# Tuning an antibody Fv against a plant cupin domain

A tryptophan on a β-strand offers a broad indole ring near the edge of this site, with other aromatic and charged side chains for company. The target was an (S)-ureidoglycine aminohydrolase cupin domain-containing protein from flowering plants.

Target sequence: MAPKGPSRHGAPFAVNRWGCPPSKFPWTYSAKETCYLLKGKVKVYPEGSADEYVEIKAGDFVVFPKGMSCTWDVSETVDKHYNFE

Starting Fv: VH: DVQLQESGPSLVKPSQTLSLTCSVTGDSITRHFYSWIRKFPGNRLEYMGYVHGFDNIYYNPSLKSRISITRDTSKNQYYLDLNSVTTEDTATYYCANDLGLYWGQGTLVTVSA VL: DIVLTQSPATLSVTPGNSVSLSCRASQSVKKRLHWYQQKSHESPRLLIKYATELESGIPSRFSGSGSGTDFTLSINSVETEDFGMYFCQQVEDMPLTFGGGTKLEIK

Co-folded model of the target and the binder:
């Protein structure tokens, strides 16, 4: 019998995943996003902030408010789960 | 394994809209960047833009309001529309994921009267 | 836009010899530079990602070096299947840009 493990319970974000390799790009949140980072490392610079950022790493749980614009500077390939509100 | 395949007309008349489809298999188009890139005669490459996830679209400023990139997640396809084409838009058009790491086979579009 | 200048435009080489291809950026792209090979009637093939990382399935005679503004693709002991076009691409800043290419041809 295949493992009945965490496939449904251990994947609370199973339908919503996104990722990218190291790169730098803009991001605008048209809805509030709850994000769990499975893999990776990224610096998130809020719009208008050239040197202020929040670093997000694997294992982090982050909420992005609706209407936020920012720049993502990904240093390690990202794989995330997310939900909108 | 992700595979990308471009489709659309190979001949478009000046002033019309060039419309292309990229069909993606092996992954969901909502999980990565998906891009359009073109190669002109003479081997010059131009990054046209991308779409990802949540209505986040980027267009190369060189294309201004002429370009539109859209998607249909139920078909796992994304699209390029380029308005008001001229003969200078003759190129091979590629779809690509991950900002250009993996490319489709390309489709030559000729703009001619 | 970040301009990538590839040199030389054409490089003639006898199979078995080694070559180096240059890509110079107008401003730092850190290590966010990729190298592609494109043969006639084919799509670009990724060779090196992030300046130095050999893509899976690419022969080890290919290698990449550099960071910042100066980058080199090296081919040790060129084989006949290596002839074609080579492009660099930066992925540091939008719009993403490509170099003008180097044609590698038989001497």
């Amino acid at each position: 019998m295949a493992p009945k493990g965490p496939s449904r319970h251990g994947a609370p974000f199973a339908v919503n995943r996104w990722g990218c390799p190291p790169s730098k790009f803009p991001w605008t949140y048209s809805a509030k996003e709850t994000c769990y980072l499975l893999k990776g490392k990224v610096k998130v610079y809020p719009e208008g902030s050239a040197d202020e950022y929040v670093e997000i790493k694997a294992g982090d749980f982050v909420v992005f408010p609706k209407g936020m614009s920012c720049t993502w500077d990904v240093s390690e390939t990202v794989d995330k789960h997310y939900n909108f509100e | 394994d992700v595979q990308l395949q471009e489709s659309g007309p190979s001949l478009v008349k000046p002033s019309q809209t060039l419309s292309l489809t990229c069909s993606v298999t092996g992954d969901s188009i909502t999980r990565h960047f998906y891009s359009w890139i073109r190669k002109f005669p003479g081997n010059r490459l131009e990054y046209m833009g991308y779409v990802h996830g949540f209505d986040n679209i980027y267009y190369n400023p060189s294309l201004k309001s002429r370009i539109s990139i859209t998607r249909d997640t139920s078909k796992n396809q994304y699209y390029l529309d380029l308005n008001s084409v001229t003969t200078e838009d003759t190129a091979t058009y590629y779809c690509a994921n991950d900002l250009g790491l993996y490319w489709g086979q390309g489709t030559l579009v000729t703009v001619s009267a | 836009d970040i301009v990538l200048t590839q040199s030389p435009a054409t490089l003639s080489v006898t199979p078995g010899n080694s070559v180096s291809l240059s890509c110079r950026a107008s401003q730092s792209v850190k290590k966010r530079l990729h190298w592609y090979q494109q043969k006639s009637h084919e799509s670009p093939r990724l060779l090196i990602k992030y300046a130095t990382e050999l893509e899976s399935g690419i022969p080890s005679r290919f290698s990449g070096s550099g960071s910042g503004t100066d980058f080199t693709l090296s081919i040790n002991s060129v084989e006949t299947e290596d002839f074609g076009m080579y492009f660099c691409q930066q992925v540091e800043d939008m719009p993403l840009t490509f170099g003008g290419g180097t044609k590698l041809e038989i001497k």

Every structure and outcome here was computed, and none was measured in a laboratory. Numbering is sequential along each chain, not Kabat. Antibody residues are marked heavy or light, and unmarked residues belong to the target. Each step modified the baseline, the best design up to that point.

## Step 1: heavy Gly53→Tyr / light Leu96→Pro

Heavy Gly53, in CDR-H2, only grazed Trp18, and light Leu96 made no lasting contact. The changed form was predicted to grip more tightly and became the baseline.

Heavy Tyr53 packed against Trp18, Trp27, Glu33, Lys80, Tyr82 and Phe84, hydrogen-bonding to Glu33 and Lys80. A ring with a polar tip plausibly suited this mixed pocket. Light Pro96 stayed clear of the target.

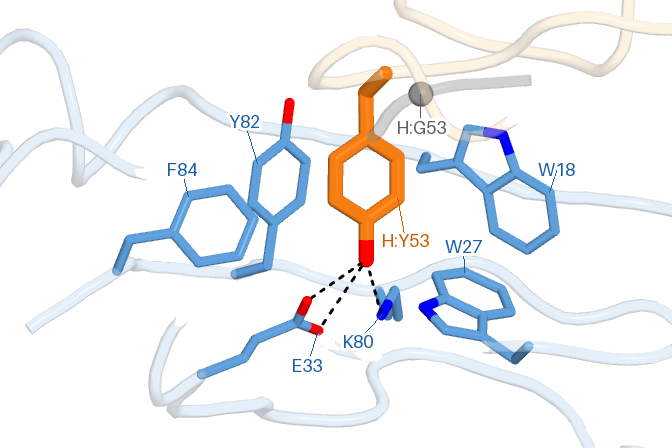
Heavy Gly53→Tyr among Trp18, Trp27, Glu33 and Lys80, with the old side chain gray, the new one orange and target residues blue. Each close-up shows one of several predicted models, with close polar atoms joined by dashes; only those that persist from model to model count as bonds in the text.

## Step 2: heavy Leu99→Arg / light Glu92→Tyr

These CDR3 residues brushed Ser23 and Lys24, respectively. The predicted verdict was a severely impaired binder. No reliable pose emerged, leaving the cause unclear.

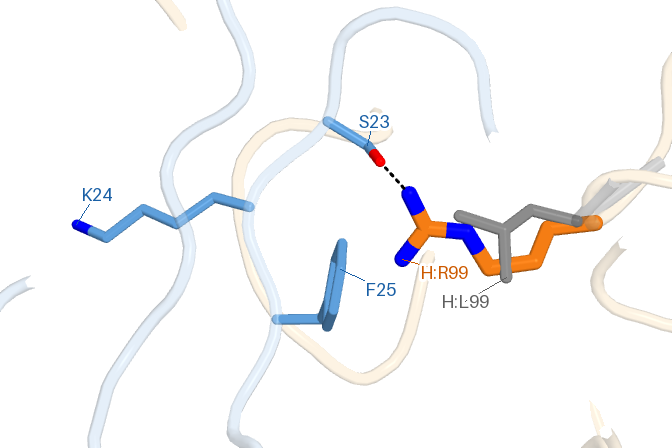
Heavy Leu99→Arg near Ser23, Lys24 and Phe25.

## Step 3: heavy Tyr50→Trp / light Tyr50→Arg

Heavy Tyr50 hydrogen-bonded to the Pro26 backbone. Light Tyr50 lay against Pro21 and Pro22 and bonded to the latter's backbone. Grafting on both changes loosened the predicted grip. Both hydrogen bonds vanished, a possible cause, and light Arg50 retained only Pro22.

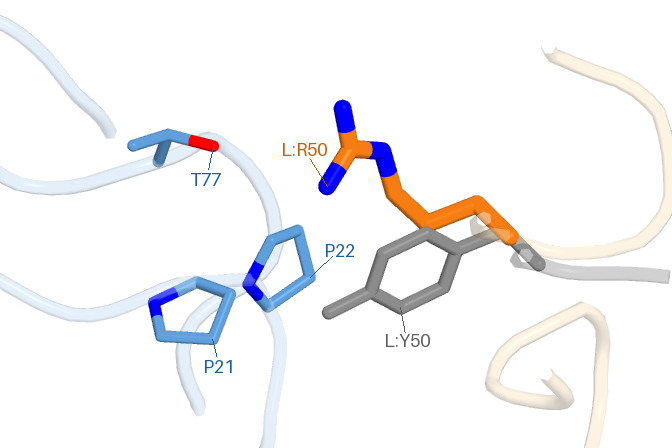
Light Tyr50→Arg near Pro21 and Pro22.

## Step 4: light Tyr50→Asp / light Val91→Met

Light Tyr50 still covered both prolines, while light Val91 skimmed Pro22, Ser23 and Lys24. This form gripped more tightly in the model and was carried forward.

Light Asp50 kept only Pro22, so the tyrosine's bond was evidently dispensable. Light Met91 packed against Ser23 and made a backbone hydrogen bond with Lys24, while heavy Phe54 gained Tyr29, Ser30 and Ala31. The Fv may have seated better overall.

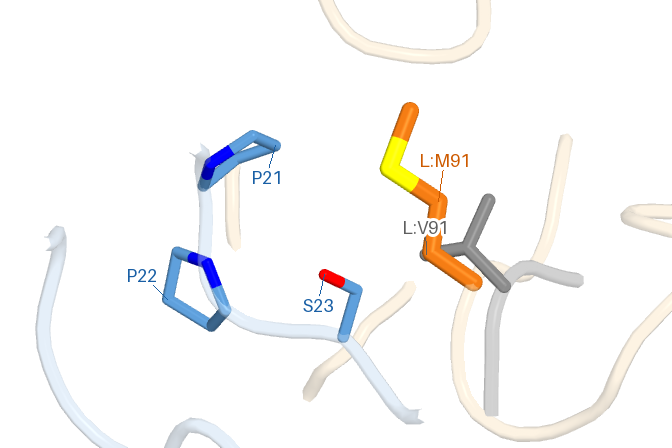
Light Val91→Met beside Pro21, Pro22 and Ser23.

## Step 5: heavy Thr30→Met / heavy Tyr53→Met

Heavy Thr30 hardly reached Arg17, Trp18 and Tyr82, while heavy Tyr53 filled its pocket. The computed verdict was a badly weakened binder, with no trustworthy pose. Methionine lacks both ring and hydroxyl, a possible explanation.

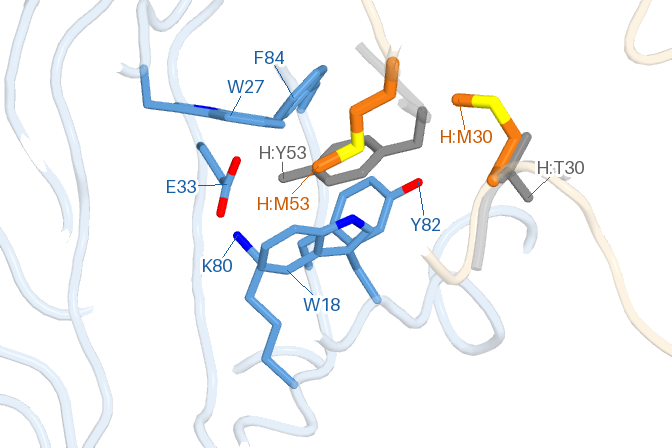
Heavy Thr30→Met / Tyr53→Met with Trp18, Trp27 and Tyr82.

## Step 6: heavy Tyr53→Lys / light Asp50→Glu

Heavy Tyr53 bridged Glu33 and Lys80, and light Asp50 rested on Pro22. Introducing the pair sharply loosened the predicted grip. Light Glu50 kept its contact, but heavy Lys53 touched only Tyr82. A flexible cation apparently could not replace the ring, even with Glu33 nearby.

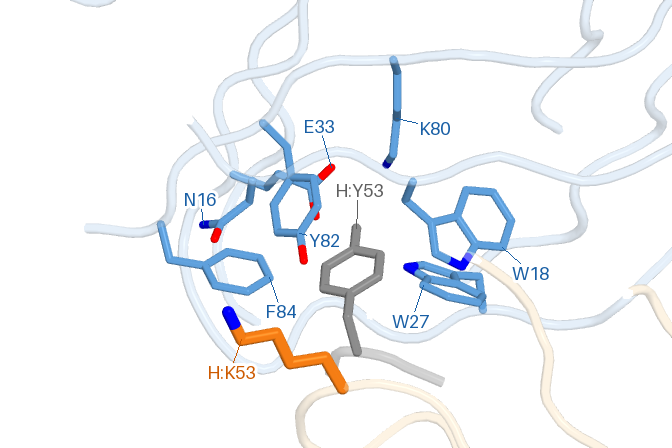
Heavy Tyr53→Lys near Glu33, Lys80 and Tyr82.

## Step 7: heavy Arg31→Lys / heavy Phe33→Trp

In CDR-H1, heavy Arg31 lay against the like-charged Arg17 and bonded backbone to backbone with Gly19. Heavy Phe33 packed against Trp18, Cys20 and Phe25. This form was predicted to hold far less tightly. Both replacements kept those contacts, and although heavy Phe54 lost Ser30 and Ala31, the contacts hardly explain so large a drop.

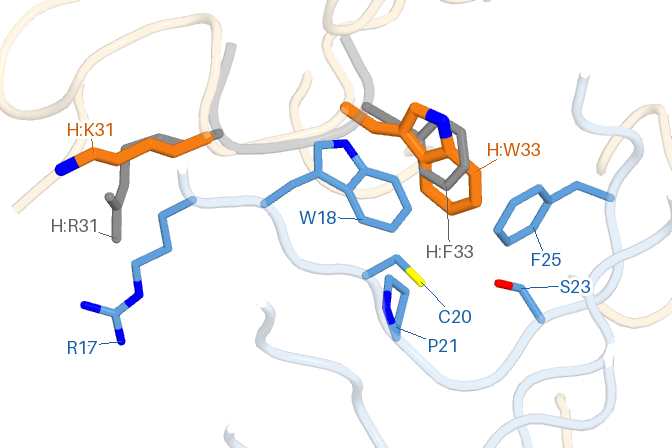
Heavy Arg31→Lys / Phe33→Trp with Arg17, Trp18, Cys20 and Phe25.

## Step 8: heavy Phe54→Lys / heavy Leu99→Asp

Heavy Phe54 covered Tyr29, Ser30, Ala31 and Phe84, and heavy Leu99 grazed Ser23. The modelled verdict was a greatly impaired binder. Heavy Lys54 kept only Phe84, while heavy Asp99 met Pro21 and heavy Leu101 left it. Charges may have been unwelcome on these largely nonpolar surfaces.

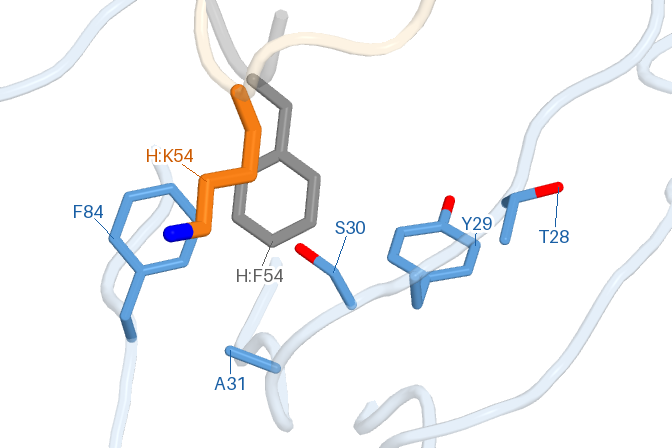
Heavy Phe54→Lys near Tyr29, Ser30, Ala31 and Phe84.

## Step 9: heavy Tyr53→Ala / heavy Phe54→Thr

These neighboring rings spanned the pocket and the Ser30 loop. Swapping both greatly weakened the predicted grip. Heavy Ala53 had no stable contact and heavy Thr54 reached only Phe84, so lost packing was the likely cause.

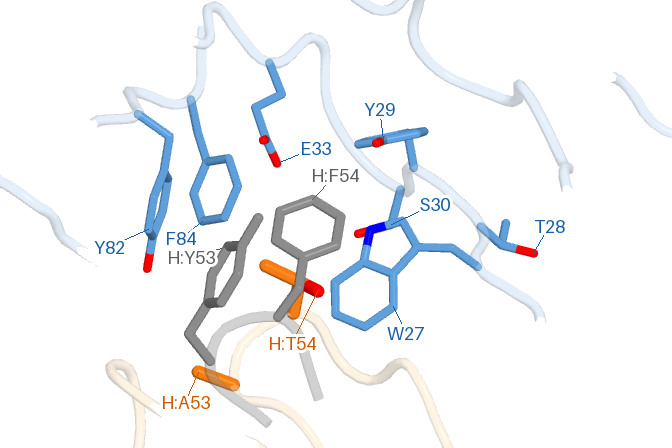
Heavy Tyr53→Ala / Phe54→Thr with Trp27, Glu33 and Phe84.

## Step 10: heavy Tyr53→Gly / light Met91→Val

Heavy Tyr53 occupied the pocket, and light Met91 met Ser23 and Lys24. The doubly reverted form was predicted to grip much less tightly. Light Val91 preserved both contacts, whereas heavy Gly53 left the pocket empty, which pointed to the missing tyrosine.

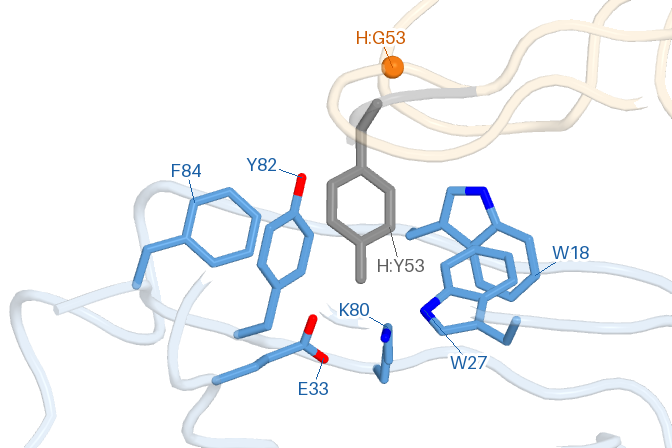
Heavy Tyr53→Gly among Trp18, Trp27, Tyr82 and Phe84.

## Step 11: heavy Tyr50→Trp / light Arg32→Gln

Heavy Tyr50 now only brushed Phe25 and Pro26. Light Arg32, in CDR-L1, packed against Pro22 and Ser23, bonded to the Val74 backbone and formed a salt bridge with Asp73. The predicted verdict was an impaired binder.

Neutral light Gln32 kept everything except the salt bridge. That loss may have mattered, but heavy Trp50, still scarcely in contact, also featured in step 3's decline.

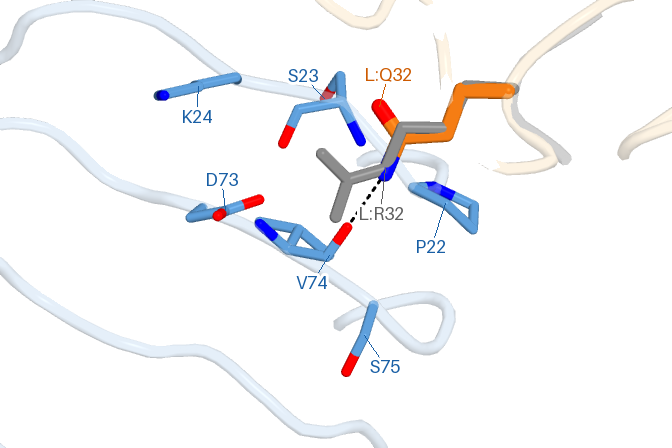
Light Arg32→Gln near Pro22, Ser23, Asp73 and Val74.

## Step 12: heavy Thr30→Ser / heavy Phe54→His

Heavy Thr30 was peripheral, and heavy Phe54 lay along the Ser30 loop. Grafting on these changes improved the predicted grip, giving a new baseline.

Heavy His54 packed against Trp27, Tyr29, Ser30 and Phe84, and hydrogen-bonded to Glu33 and to Ser30's side chain and backbone. Imidazole offers a flat ring with polar nitrogens, which may have suited this rim. Heavy Ser30 stayed marginal, and heavy Phe33 gained Trp27.

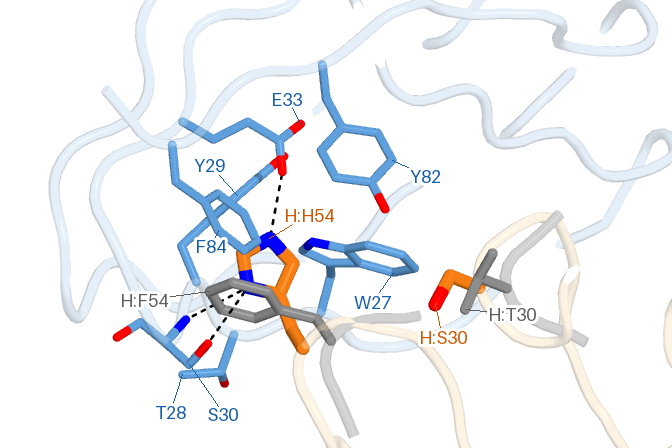
Heavy Thr30→Ser / Phe54→His with Trp27, Ser30, Glu33 and Phe84.

## Step 13: heavy His54→Pro / light Glu92→Asp

Heavy His54 bonded to Ser30 and Glu33, while light Glu92 grazed Lys24. This form gripped about as tightly in the model, and the baseline stood.

Light Asp92 remained marginal, heavy Pro54 kept only Phe84, and light Lys30 lost its salt bridge to Asp73. Heavy His52 gained Trp18, but the contacts do not explain the tie. The histidine's bonds were apparently not essential.

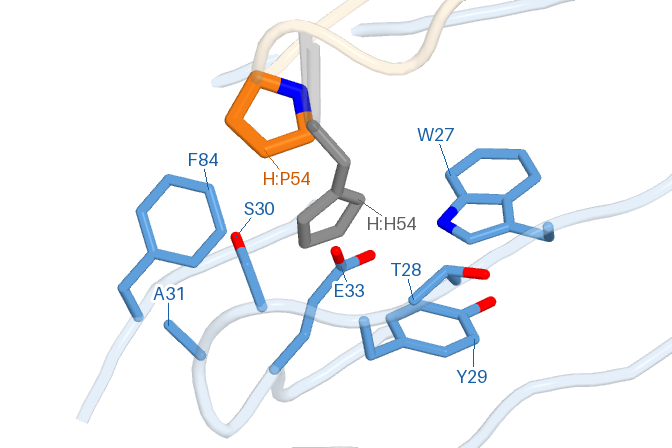
Heavy His54→Pro near Ser30, Glu33 and Phe84.

## Step 14: heavy Arg31→Gln / heavy His54→Pro

Heavy Arg31 contacted Arg17 and Gly19, and heavy His54 held the rim. The computed verdict was a weaker binder. Heavy Gln31 kept both contacts, and heavy Pro54 again reached only Phe84. Comparison with step 13 suggested that losing the arginine hurt, or that light Asp92 had compensated there.

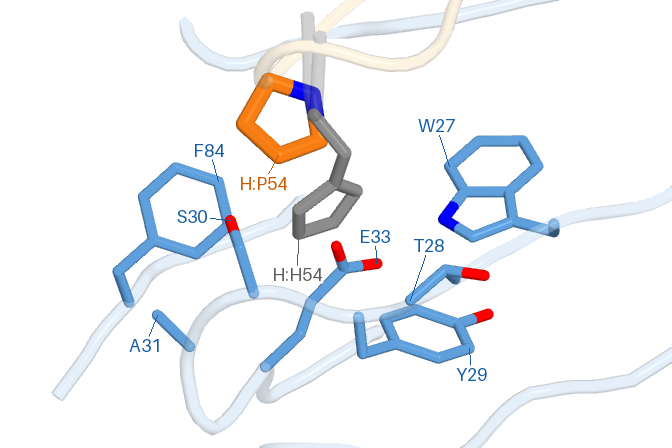
Heavy His54→Pro beside Trp27, Tyr29 and Phe84.

## Step 15: heavy Ser30→Leu / heavy Asn56→Thr

Heavy Ser30 barely met the target, while heavy Asn56 packed against Thr28 and bonded to its backbone. Adding the pair left the predicted grip essentially unchanged, and it was not kept. Heavy Leu30 stayed peripheral. Heavy Thr56 lost the packing but preserved the bond, which perhaps sufficed.

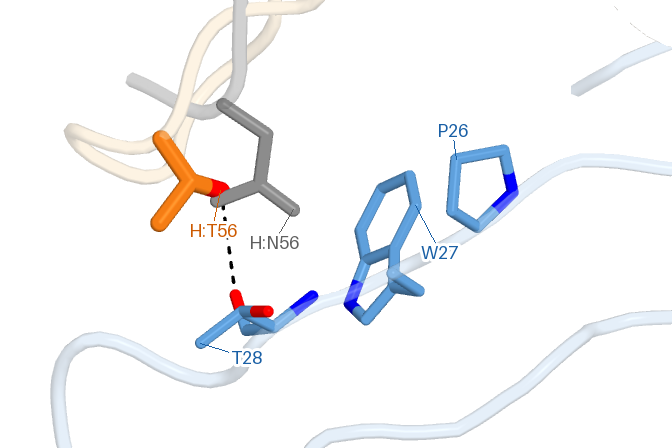
Heavy Asn56→Thr near Pro26, Trp27 and Thr28.

## Step 16: heavy His32→Pro / heavy Tyr53→Val

Heavy His32 bonded to the Gly19 backbone, and heavy Tyr53 filled the pocket. This form was predicted to hold far more weakly and had no dependable pose. Valine was probably too short, and proline may have distorted CDR-H1.

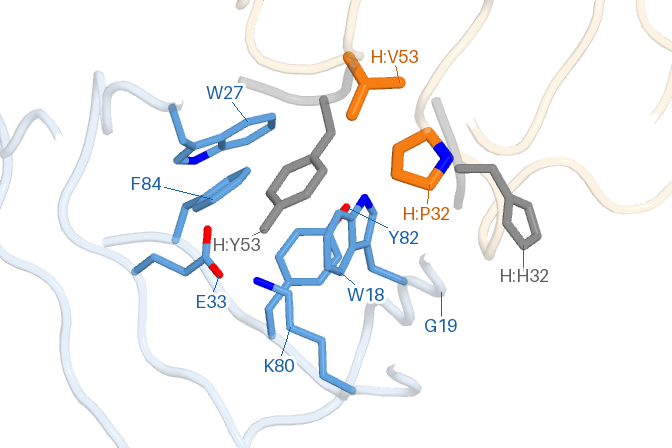
Heavy His32→Pro / Tyr53→Val with Trp18, Gly19 and Trp27.

## Step 17: heavy His32→Tyr / light Glu92→Asp

Heavy His32 still bonded to Gly19, and light Glu92 brushed Lys24. The predicted verdict was an improved binder, which became the baseline.

Both new residues barely met the target. The Gly19 bond from heavy position 32 disappeared, as did light Lys30's salt bridge, but heavy Arg31 formed one with Asp79. The benefit may therefore have been indirect.

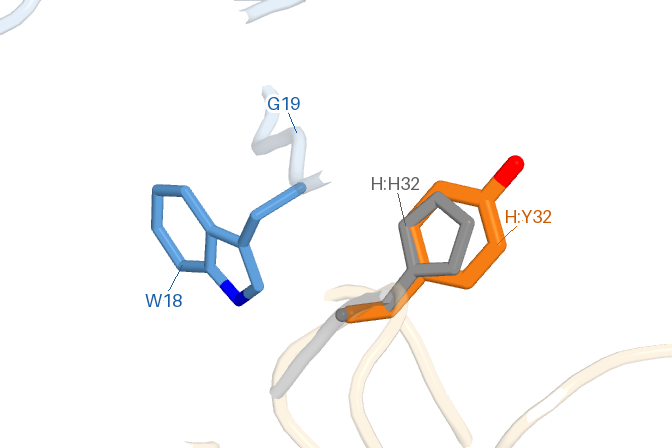
Heavy His32→Tyr near Trp18 and Gly19.

## Step 18: light Leu54→Ser / light Met91→Leu

Light Leu54 had no persistent contact. Light Met91 now packed against Pro21 and retained its Lys24 bond. Grafting on the pair left the modelled grip about the same, so the baseline remained. Light Leu91 kept both contacts and added Ser23, while heavy Asp98 lost Pro21. A backbone bond plausibly tolerates such similar side chains.

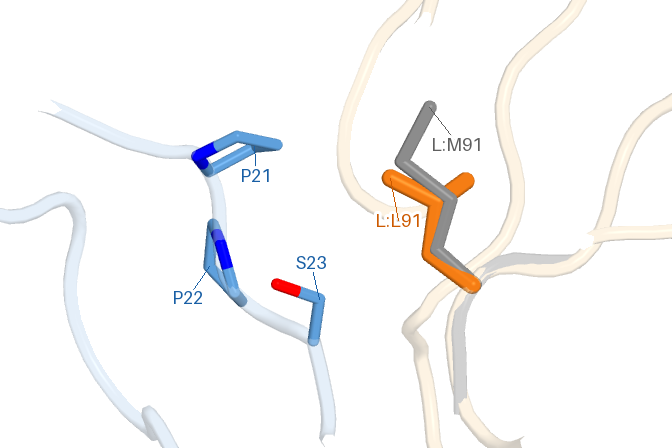
Light Met91→Leu beside Pro21, Pro22 and Ser23.

## The resulting Fv

The best design came from step 17, with a confidently modelled interface and far better predicted binding than the start. It carried heavy Thr30→Ser / His32→Tyr / Gly53→Tyr / Phe54→His and light Tyr50→Asp / Val91→Met / Glu92→Asp / Leu96→Pro.

Final Fv: VH: DVQLQESGPSLVKPSQTLSLTCSVTGDSISRYFYSWIRKFPGNRLEYMGYVHYHDNIYYNPSLKSRISITRDTSKNQYYLDLNSVTTEDTATYYCANDLGLYWGQGTLVTVSA VL: DIVLTQSPATLSVTPGNSVSLSCRASQSVKKRLHWYQQKSHESPRLLIKDATELESGIPSRFSGSGSGTDFTLSINSVETEDFGMYFCQQMDDMPPTFGGGTKLEIK

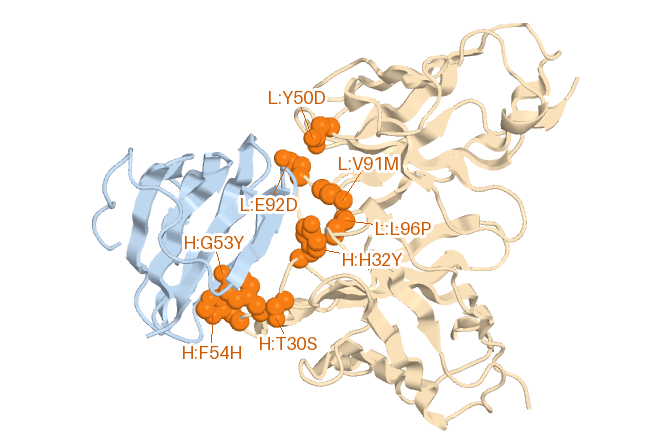
The final complex, with the target pale blue, the binder pale orange and side chains differing from the start as orange spheres.

## What this target wants

Changes came in pairs, so individual credit is inferred. Above all, the predictions favored tyrosine at heavy 53, packing among the aromatics while bonding to Glu33 and Lys80. Every variant replacing it fared far worse.

Around it, they favored phenylalanine at heavy 33 against Trp18 and Phe25, and histidine at heavy 54, although proline was tolerated there in one pairing. Arginines at heavy 31 and light 32 paired with Asp79 and Asp73. Heavy 56 accepted a small polar residue beside Thr28, and light 91 accepted methionine or leucine against Pro21.

The predictions argued against shrinking or charging heavy 53 and, more tentatively, against tryptophan at heavy 33 or 50, lysine at heavy 54 and either charge at heavy 99.